Side-chain replacements in a nanobody against a bacterial N-acetyltransferase

The target is a bacterial protein of the N-acetyltransferase family.

Target sequence: MKRSIELKSLGAEHQGEVMNILNYYVENSFAAYPEKKLPDAFYGNLLEMTKGYPAYVVKIDGKVIGFSFLRAYNPVAFNESAEITCFIDKDYSGKGIGKIILNKIEESGKNKGICNILASISSQNASSLKFYEKNGFVECGRFPEIGKKFGKKVDVVYMIKKINHISNN

Starting nanobody, numbered sequentially: EVQLVESGGGLVQAGGSLRLSCAASGSEFMPRHMGWYRQAPGKQRVVVASIDVNKAGDYSNSVKGRFTISRDNAKNTVYLQMNSLKPEDTAVYYCWLRQGQPLGYWGQGTQVTVSS

Modelled complex:
């Protein structure tokens, strides 16, 4: 029997489940930049900085198994460009769920006038680089050795997808 | 743990100047954007200025020409020079930085009070 997949707006009630997913990647990967667990209260930053932008959780059988959101690329200028964050529970990765929530983010972004989505990705995060390439993102810049995690220097790779036309003139 | 410490707030008469600074510590990543938001009593937090890694500054219309944002990348420090202050500039000023993934950080805020 096919599992129930639901997309819900990111809300205060998702704090525990979202922070559990995020903190797994914080401590065990290059997908997030901090090395140590973020406190649950960090979730307030997620809610504040995504106001007015698409932000969703993906649920399977009532369980939050991923989240994604857009936020301003530059909160003062370039309002048609946004940055994306996307994390899927490790036990559900590689099953097409990332594409499902990304499609929702792009659809909602278009409806809100977003033209460009940028992803910043650690050079050590090969699976994320491949995920975005497969979904129409192209590398548009690289900041060499701008970060360090687990004793390793990393580049930050920027990838872009144009989801709408920037206004001519 | 990343810590943002604001300083330089205080009480000043209208027409005066203040310089805010915000030092980031505990981060091994240079932030792409740093900046300042402010929150006046009973109001929502609003953007004041941002500055990118290439030191290009952007300003809200209410502060253009009066405020100047700058950053020192070696010190992970952002500054806000506030000139020609008005009572309307009274607010708690929060620095912030954008760290890429998953997001960014806010400081605890510093009070600026401009007396008429």
């Amino acid at each position: 029997m096919k599992r129930s997949i639901e997309l819900k707006s990111l809300g205060a009630e998702h704090q525990g489940e979202v922070m559990n997913i995020l903190n797994y990647y914080v401590e065990n990967s290059f997908a997030a930049y901090p090395e140590k667990k973020l406190p649950d209260a960090f979730y307030g930053n997620l809610l504040e900085m995504t106001k007015g932008y698409p932000a969703y959780v993906v649920k399977i059988d009532g369980k939050v198994i991923g989240f994604s959101f857009l936020r301003a690329y530059n909160p003062v200028a370039f309002n048609e460009s946004a940055e994306i964050t996307c994390f899927i529970d490790k036990d559900y990765s590689g099953k097409g769920i990332g594409k499902i929530i990304l499609n929702k983010i792009e659809e909602s972004g278009k409806n809100k006038g977003i033209c460009n989505i940028l992803a910043s990705i650690s050079s050590q995060n090969a699976s994320s680089l491949k995920f975005y390439e497969k979904n129409g993102f192209v590398e548009c810049g690289r900041f060499p050795e701008i970060g360090k995690k687990f004793g390793k220097k990393v580049d930050v790779v920027y990838m872009i997808k144009k989801i709408n036309h920037i206004s001519n003139n | 743990e990343v810590q943002l410490v604001e300083s330089g707030g205080g009480l000043v008469q209208a027409g005066g100047s203040l310089r805010l600074s915000c030092a980031a510590s505990g981060s091994e990543f240079m932030p792409r954007h740093m900046g300042w938001y402010r929150q006046a009593p009973g109001k929502q937090r609003v953007v004041v200025a941002s500055i990118d890694v290439n030191k290009a500054g952007d300003y809200s219309n209410s502060v253009k020409g009066r405020f100047t944002i700058s950053r020192d990348n070696a010190k992970n420090t952002v500054y806000l020079q506030m000139n020609s202050l008005k009572p309307e500039d009274t607010a708690v000023y929060y620095c912030w930085l954008r760290q890429g993934q998953p997001l960014g950080y806010w400081g605890q805020g510093t009070q600026v009070t401009v007396s008429s």

All structures and outcomes here are model predictions, and none has been checked by experiment.

Introducing P102V into the starting nanobody, our first incumbent, is predicted to loosen its grip greatly. Pro102, in CDR3, rests against the target's Leu22, Pro34 and Phe42, and its backbone hydrogen-bonds to Thr85. The mutant cannot be placed reliably on the target. Valine is also nonpolar, but it branches close to the backbone, a shape that may suit this loop poorly.

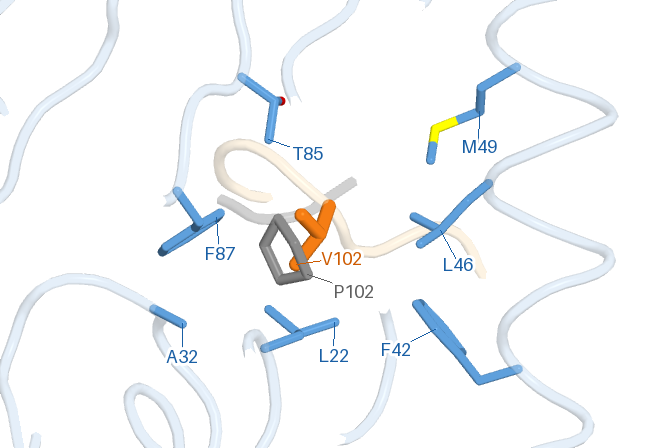
P102V near target Leu22, Phe42 and Thr85, with the old side chain gray, the new one orange and target residues blue. These views use one predicted model apiece and draw its polar contacts as dashes; the description keeps to bonds found in a majority of the models.

E28T+R32T+H33F+Q99K, compared with the incumbent, is predicted to reduce affinity. In CDR1, Glu28 lies against the target's Lys148, while Arg32 and His33 hydrogen-bond to Tyr73. Gln99 in CDR3 only grazes target Tyr33. Phenylalanine cannot make the histidine's hydrogen bond, but with no dependable pose and several replacements at once, we cannot assign the loss.

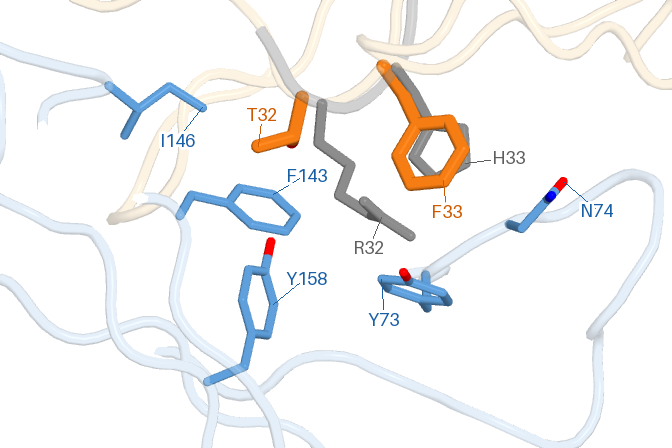
R32T and H33F near target Tyr73, Asn74 and Phe143.

According to the model, Y59K probably lowers affinity. Tyr59 in CDR2 merely brushes the target's Val76, yet exchanging its ring for a flexible, charged chain leaves the binding mode uncertain. So faint a contact does not explain the result.

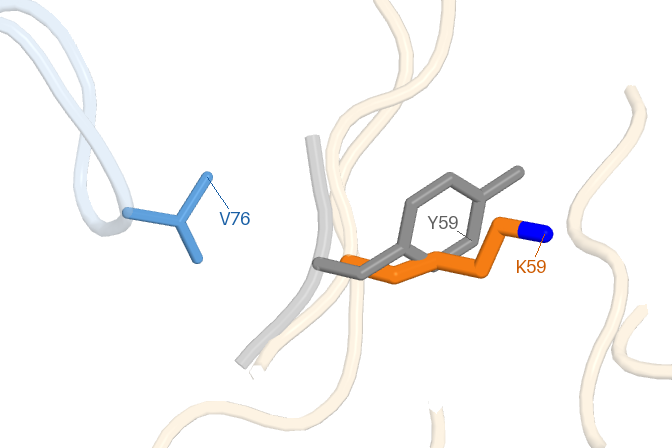
Y59K beside target Val76.

The P102G mutant is likely to bind about as well as the incumbent, which stays. Glycine gives up the proline's nonpolar contacts but keeps the backbone hydrogen bond to target Thr85. Around it, the loop trades bonds to the target's Arg71, Tyr33 and Ile84 for new backbone bonds to Thr85 and Asn45. The ring thus seems dispensable if a small, flexible residue takes its place.

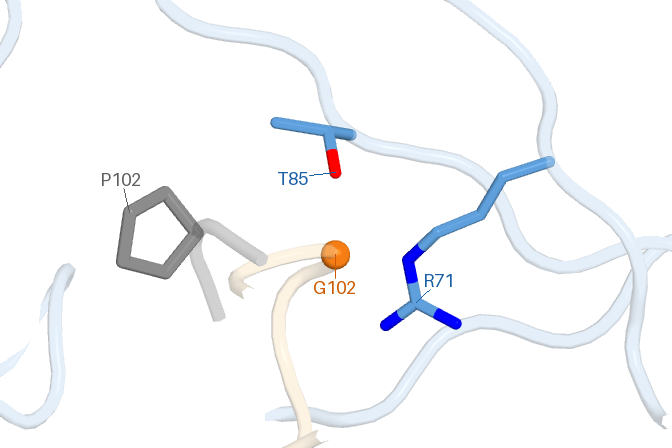
P102G near target Arg71 and Thr85, with the old binder laid onto the new pose.

With G100S+P102L+L103T+G104W, predicted binding deteriorates sharply, and no convincing complex emerges. In the incumbent's CDR3, Gly100 bonds through its backbone to target Arg71, Pro102 sits by Leu22 and Phe42, Leu103 nestles among Leu46, Met49 and Phe69, and Gly104 skims Phe42 and Asn45. Threonine offers less nonpolar surface than leucine, while the other positions gain bulk. Either change could disturb the fit.

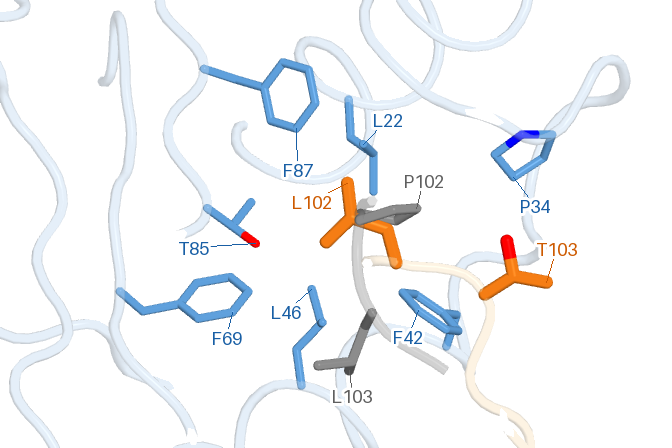
P102L and L103T near target Leu22, Phe42, Leu46 and Phe69.

Grafting F29D+M30F+H33F+R98K onto the incumbent is expected to weaken its hold severely. In CDR1, Phe29 lies against the target's Tyr33, Val154 and Val156, Met30 pairs backbones with Ile146, and His33 bonds to Tyr73. Arg98 in CDR3 sits near target Arg71. The mutant has no trustworthy pose. Aspartate is a poor match for a nonpolar patch, and lysine retains a positive charge near Arg71, but neither is tested alone here.

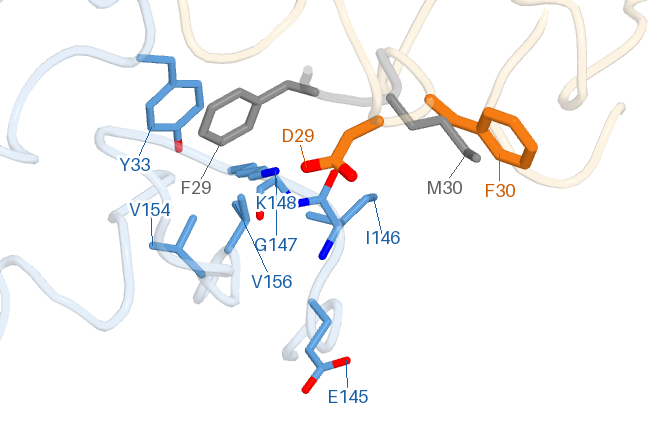
F29D and M30F near target Tyr33, Ile146 and Val156, with the mutant laid onto the earlier pose.

Against the incumbent, H33F+R98S+G100P+G104Q is predicted to enhance affinity greatly, and it becomes the new incumbent. Phe33 loses the histidine's hydrogen bond but still lies against the target's Tyr73 and Asn74. Where Arg98 brought a like charge close to target Arg71, Ser98 makes a hydrogen bond to it.

Pro100 exchanges the glycine's bond to Arg71 for contact with the target's Tyr33 and Val156, and the binder's Gln99 now bonds to Arg71 instead. Gln104 reaches target Met49 and Arg71 and bonds to the Ala72 backbone. Relief of repulsion, a stiffer loop and added contact may all help, so the credit belongs to the set.

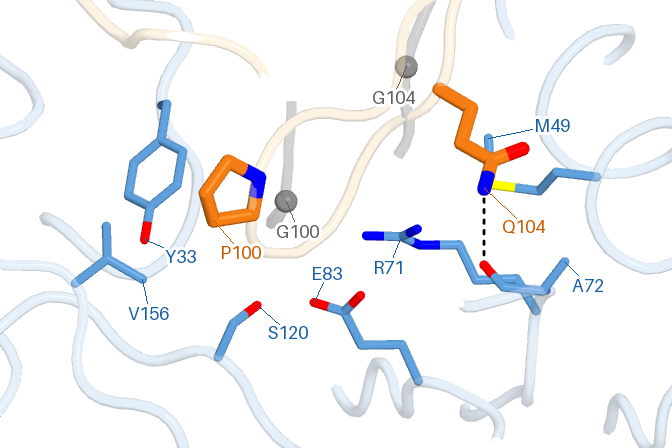
G100P and G104Q near target Tyr33, Met49, Arg71 and Val156.

In the model, F29L probably does not alter affinity, and it is not adopted. Leucine keeps contact with the target's Tyr33 and Ile146 but no longer reaches Gly147, Lys148, Val154 or Val156. A smaller hydrophobic side chain apparently suffices in this part of CDR1.

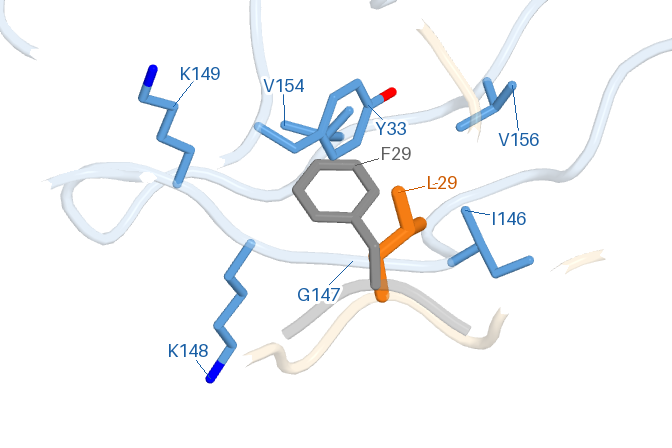
F29L near target Tyr33, Ile146, Val154 and Val156.

The F29L+S98R+P100S+P102V mutant is likely to bind far less avidly than the incumbent, and its position on the target is unresolved. F29L is tolerated alone, so suspicion falls on CDR3. There the replacements restore a positive charge near target Arg71, remove the ring that meets Tyr33 and Val156, and put a branched residue where proline touches Thr85.

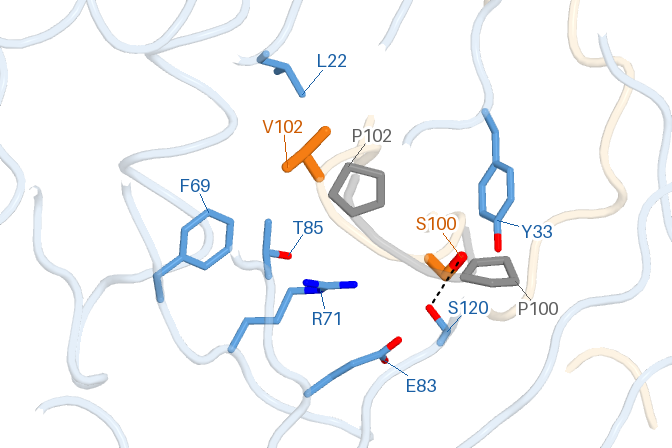
P102V and P100S near target Tyr33, Arg71 and Thr85.

With R32I, predicted binding improves, and the replacement is carried forward. Arg32 in CDR1 hydrogen-bonds to the target's Tyr73 and leans on Phe143. Isoleucine gives up the bond but keeps the Phe143 contact, while the binder's Gln104 gains a backbone bond to Asn45. A compact hydrocarbon plausibly suits an aromatic neighbor better than a long, charged chain that is costly to shield from water.

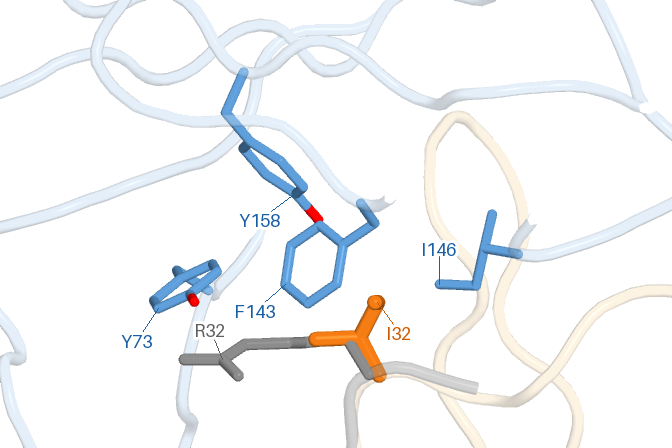
R32I near target Tyr73, Phe143 and Ile146.

Adding P102V to this incumbent loosens its predicted grip. Pro102 now touches only target Thr85, whereas valine also reaches Leu22, Phe42 and Leu46. However, the binder's Leu103 leaves Phe42, and Glu28 loses its backbone bond to Lys148. Extra local contact may come at the cost of how the whole binder sits.

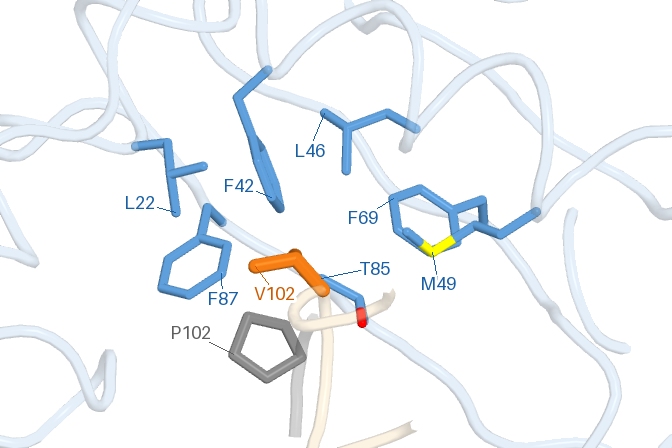
P102V near target Leu22, Phe42, Leu46 and Thr85.

Relative to the incumbent, Q99G is predicted to reduce affinity. This CDR3 position bonds to target Arg71 through its backbone, and glycine preserves that bond. The losses appear in CDR1, where Glu28 and Phe29 part from the target's Lys148. The local contacts offer no explanation, although glycine may make the loop too flexible.

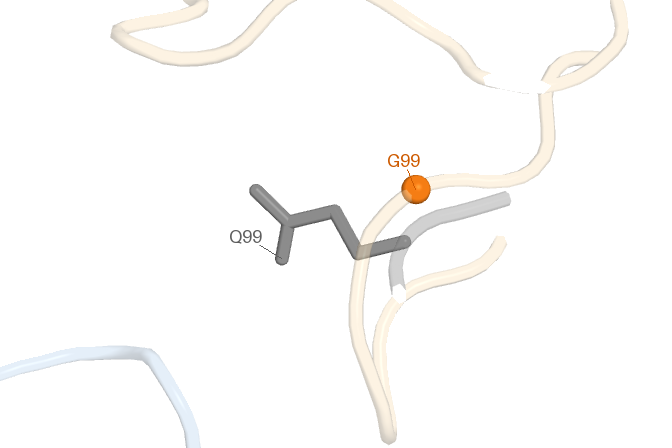
Q99G, with no target residue close enough to be drawn.

By the model's estimate, M30L+F33D+P102R+Y105R probably lowers affinity drastically, and no credible pose is found. Met30 pairs backbones with target Ile146, which leucine could in principle also do. The other replacements put charges where the binder's rings meet the target: Phe33 at Tyr73, Pro102 at Thr85 and Tyr105 at Phe42. Burying such charges is probably costly, though their separate effects are unknown.

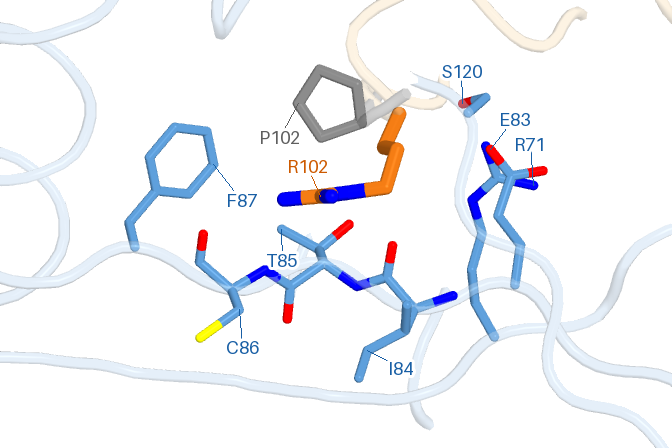
P102R near target Arg71, Glu83 and Thr85, with the mutant laid onto the earlier pose.

The W96L mutant is likely to bind much less avidly than the incumbent. Trp96, at the base of CDR3, lies against the target's Pro75, while leucine makes no lasting contact. Further along the loop, Gln101 and Gln104 lose backbone bonds to target Ser120 and Asn45. The broad indole ring probably both covers the proline and supports the loop.

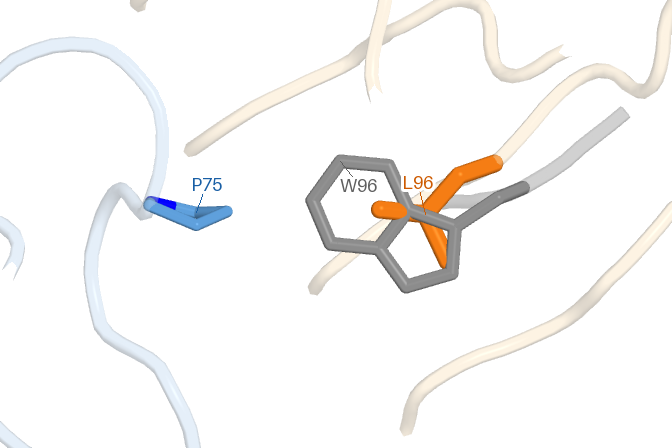
W96L beside target Pro75.

With the reversion S98R, predicted binding deteriorates markedly. Arginine bonds to the backbone of target Ala72 and Tyr73, but it replaces the serine's hydrogen bond to Arg71 with a close approach of like charges. The binder's Gln104 also loses contact with Arg71. This mutant isolates position 98 and suggests that repulsion or crowding outweighs the added bonds.

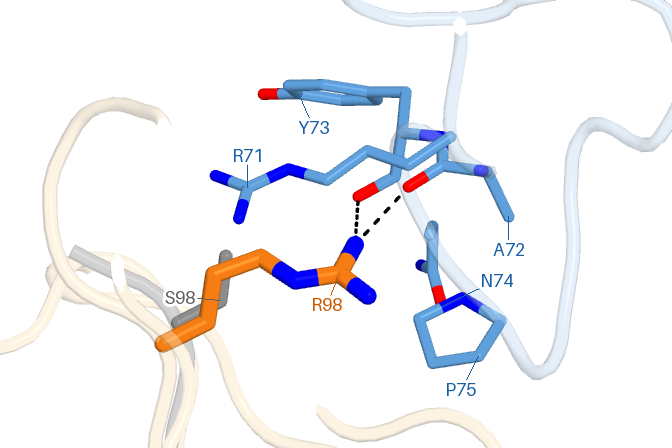
S98R near target Arg71, Ala72 and Tyr73.

Grafting I32Y+S98Y+Q101S+Q104N onto the incumbent is predicted to loosen its grip greatly, leaving no well-defined complex. Bulky tyrosines replace Ile32, beside target Phe143, and Ser98, beside Arg71. Shorter side chains replace Gln101, which bonds to target Ser120, and Gln104, which reaches Met49 and Arg71. Crowding and lost reach are both plausible, and we cannot separate them.

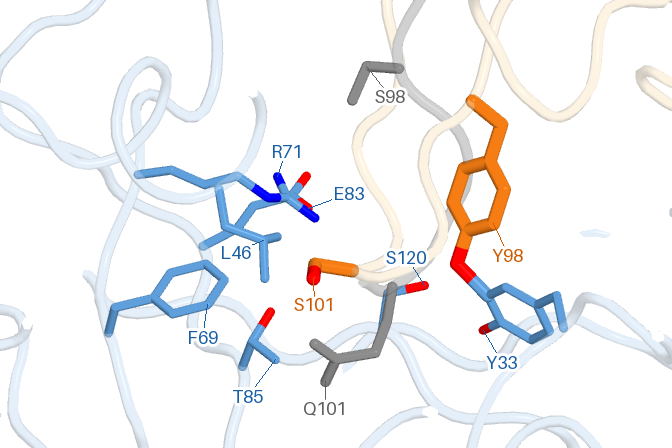
Q101S and S98Y near target Arg71, Thr85 and Ser120.

E28T is predicted to preserve the incumbent's affinity, and it is not retained. Like glutamate, threonine lies against the target's Lys148 and pairs with its backbone, and it adds a side-chain bond to that backbone. The negative charge therefore seems unimportant at this CDR1 position, despite the neighboring lysine.

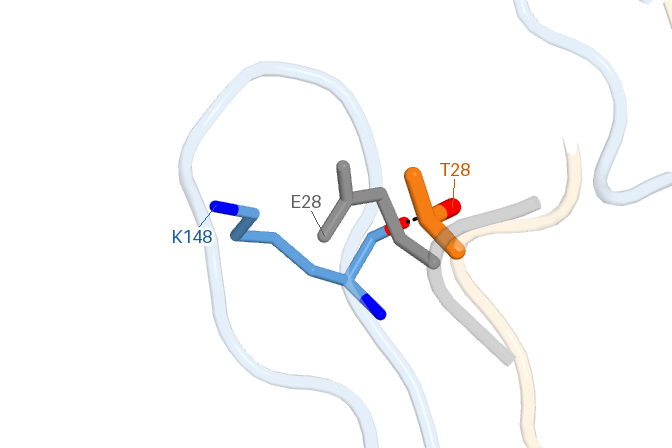
E28T beside target Lys148.

In the model, E28T+F29D+M30F+P102I probably lowers affinity. Thr28 and Asp29 make no stable contact with the target, and Phe30 touches Ile146 and Val156 but lacks the methionine's backbone bond. Ile102 adds contact with target Leu22 and Leu46, while the binder's Gln101 loses its backbone bond to Ser120. Since E28T is neutral alone, the cause probably lies among the other replacements, perhaps in aspartate facing a nonpolar patch.

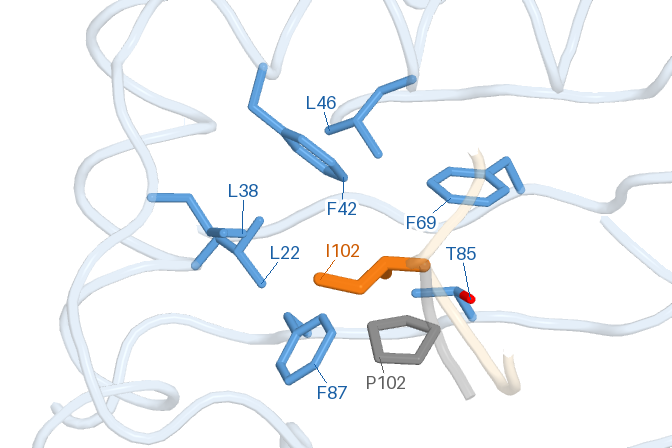
P102I near target Leu22, Leu46 and Thr85.

The best design overall carries R32I+H33F+R98S+G100P+G104Q. It is predicted to bind far better than the starting nanobody, with moderate confidence in the modelled interface.

Final sequence: EVQLVESGGGLVQAGGSLRLSCAASGSEFMPIFMGWYRQAPGKQRVVVASIDVNKAGDYSNSVKGRFTISRDNAKNTVYLQMNSLKPEDTAVYYCWLSQPQPLQYWGQGTQVTVSS

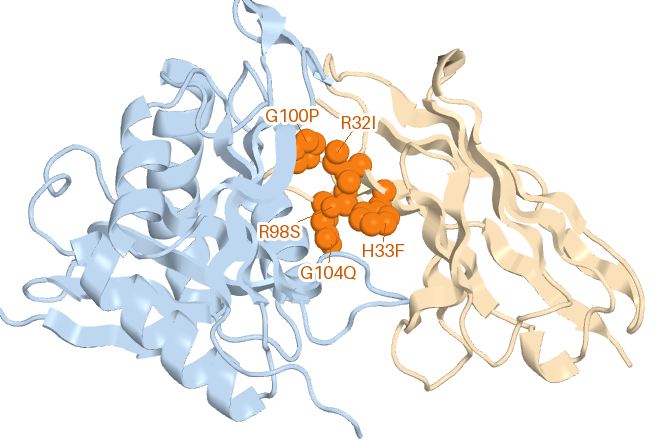
The final complex, with the target pale blue, the binder pale orange and the side chains that differ from the start as orange spheres.

For this target, the predictions favor a CDR3 with tryptophan at 96 to cover target Pro75 and a small, neutral hydrogen-bonding residue at 98 to meet Arg71. They also favor glutamine over glycine at 99, and proline or glycine over valine at 102. Pro100 against target Val156 and Gln104 against Met49 and Arg71 belong to the preferred combination, though neither is tested alone. The loop's other modelled contacts join Gln101 to target Ser120, and Leu103 and Tyr105 to Phe42.

In CDR1, the predictions favor backbone pairing with the target's Lys148 and Ile146, a hydrophobic residue at 29, and isoleucine over arginine at 32, facing Phe143. Position 28 accepts glutamate or threonine, and Phe33 fits against target Tyr73. Outside these loops, the binder's Ser50 and Asp58 bond to target Asn74, Tyr37 and Val47 meet Pro75, and Trp106 meets Met49, all left unvaried.

The predictions argue against arginine beside the target's Arg71, leucine in place of Trp96 and lysine in place of Tyr59. Less certainly, because the evidence comes from combined replacements, they also disfavor bulky residues at 102 and charges on the binder's nonpolar contact positions.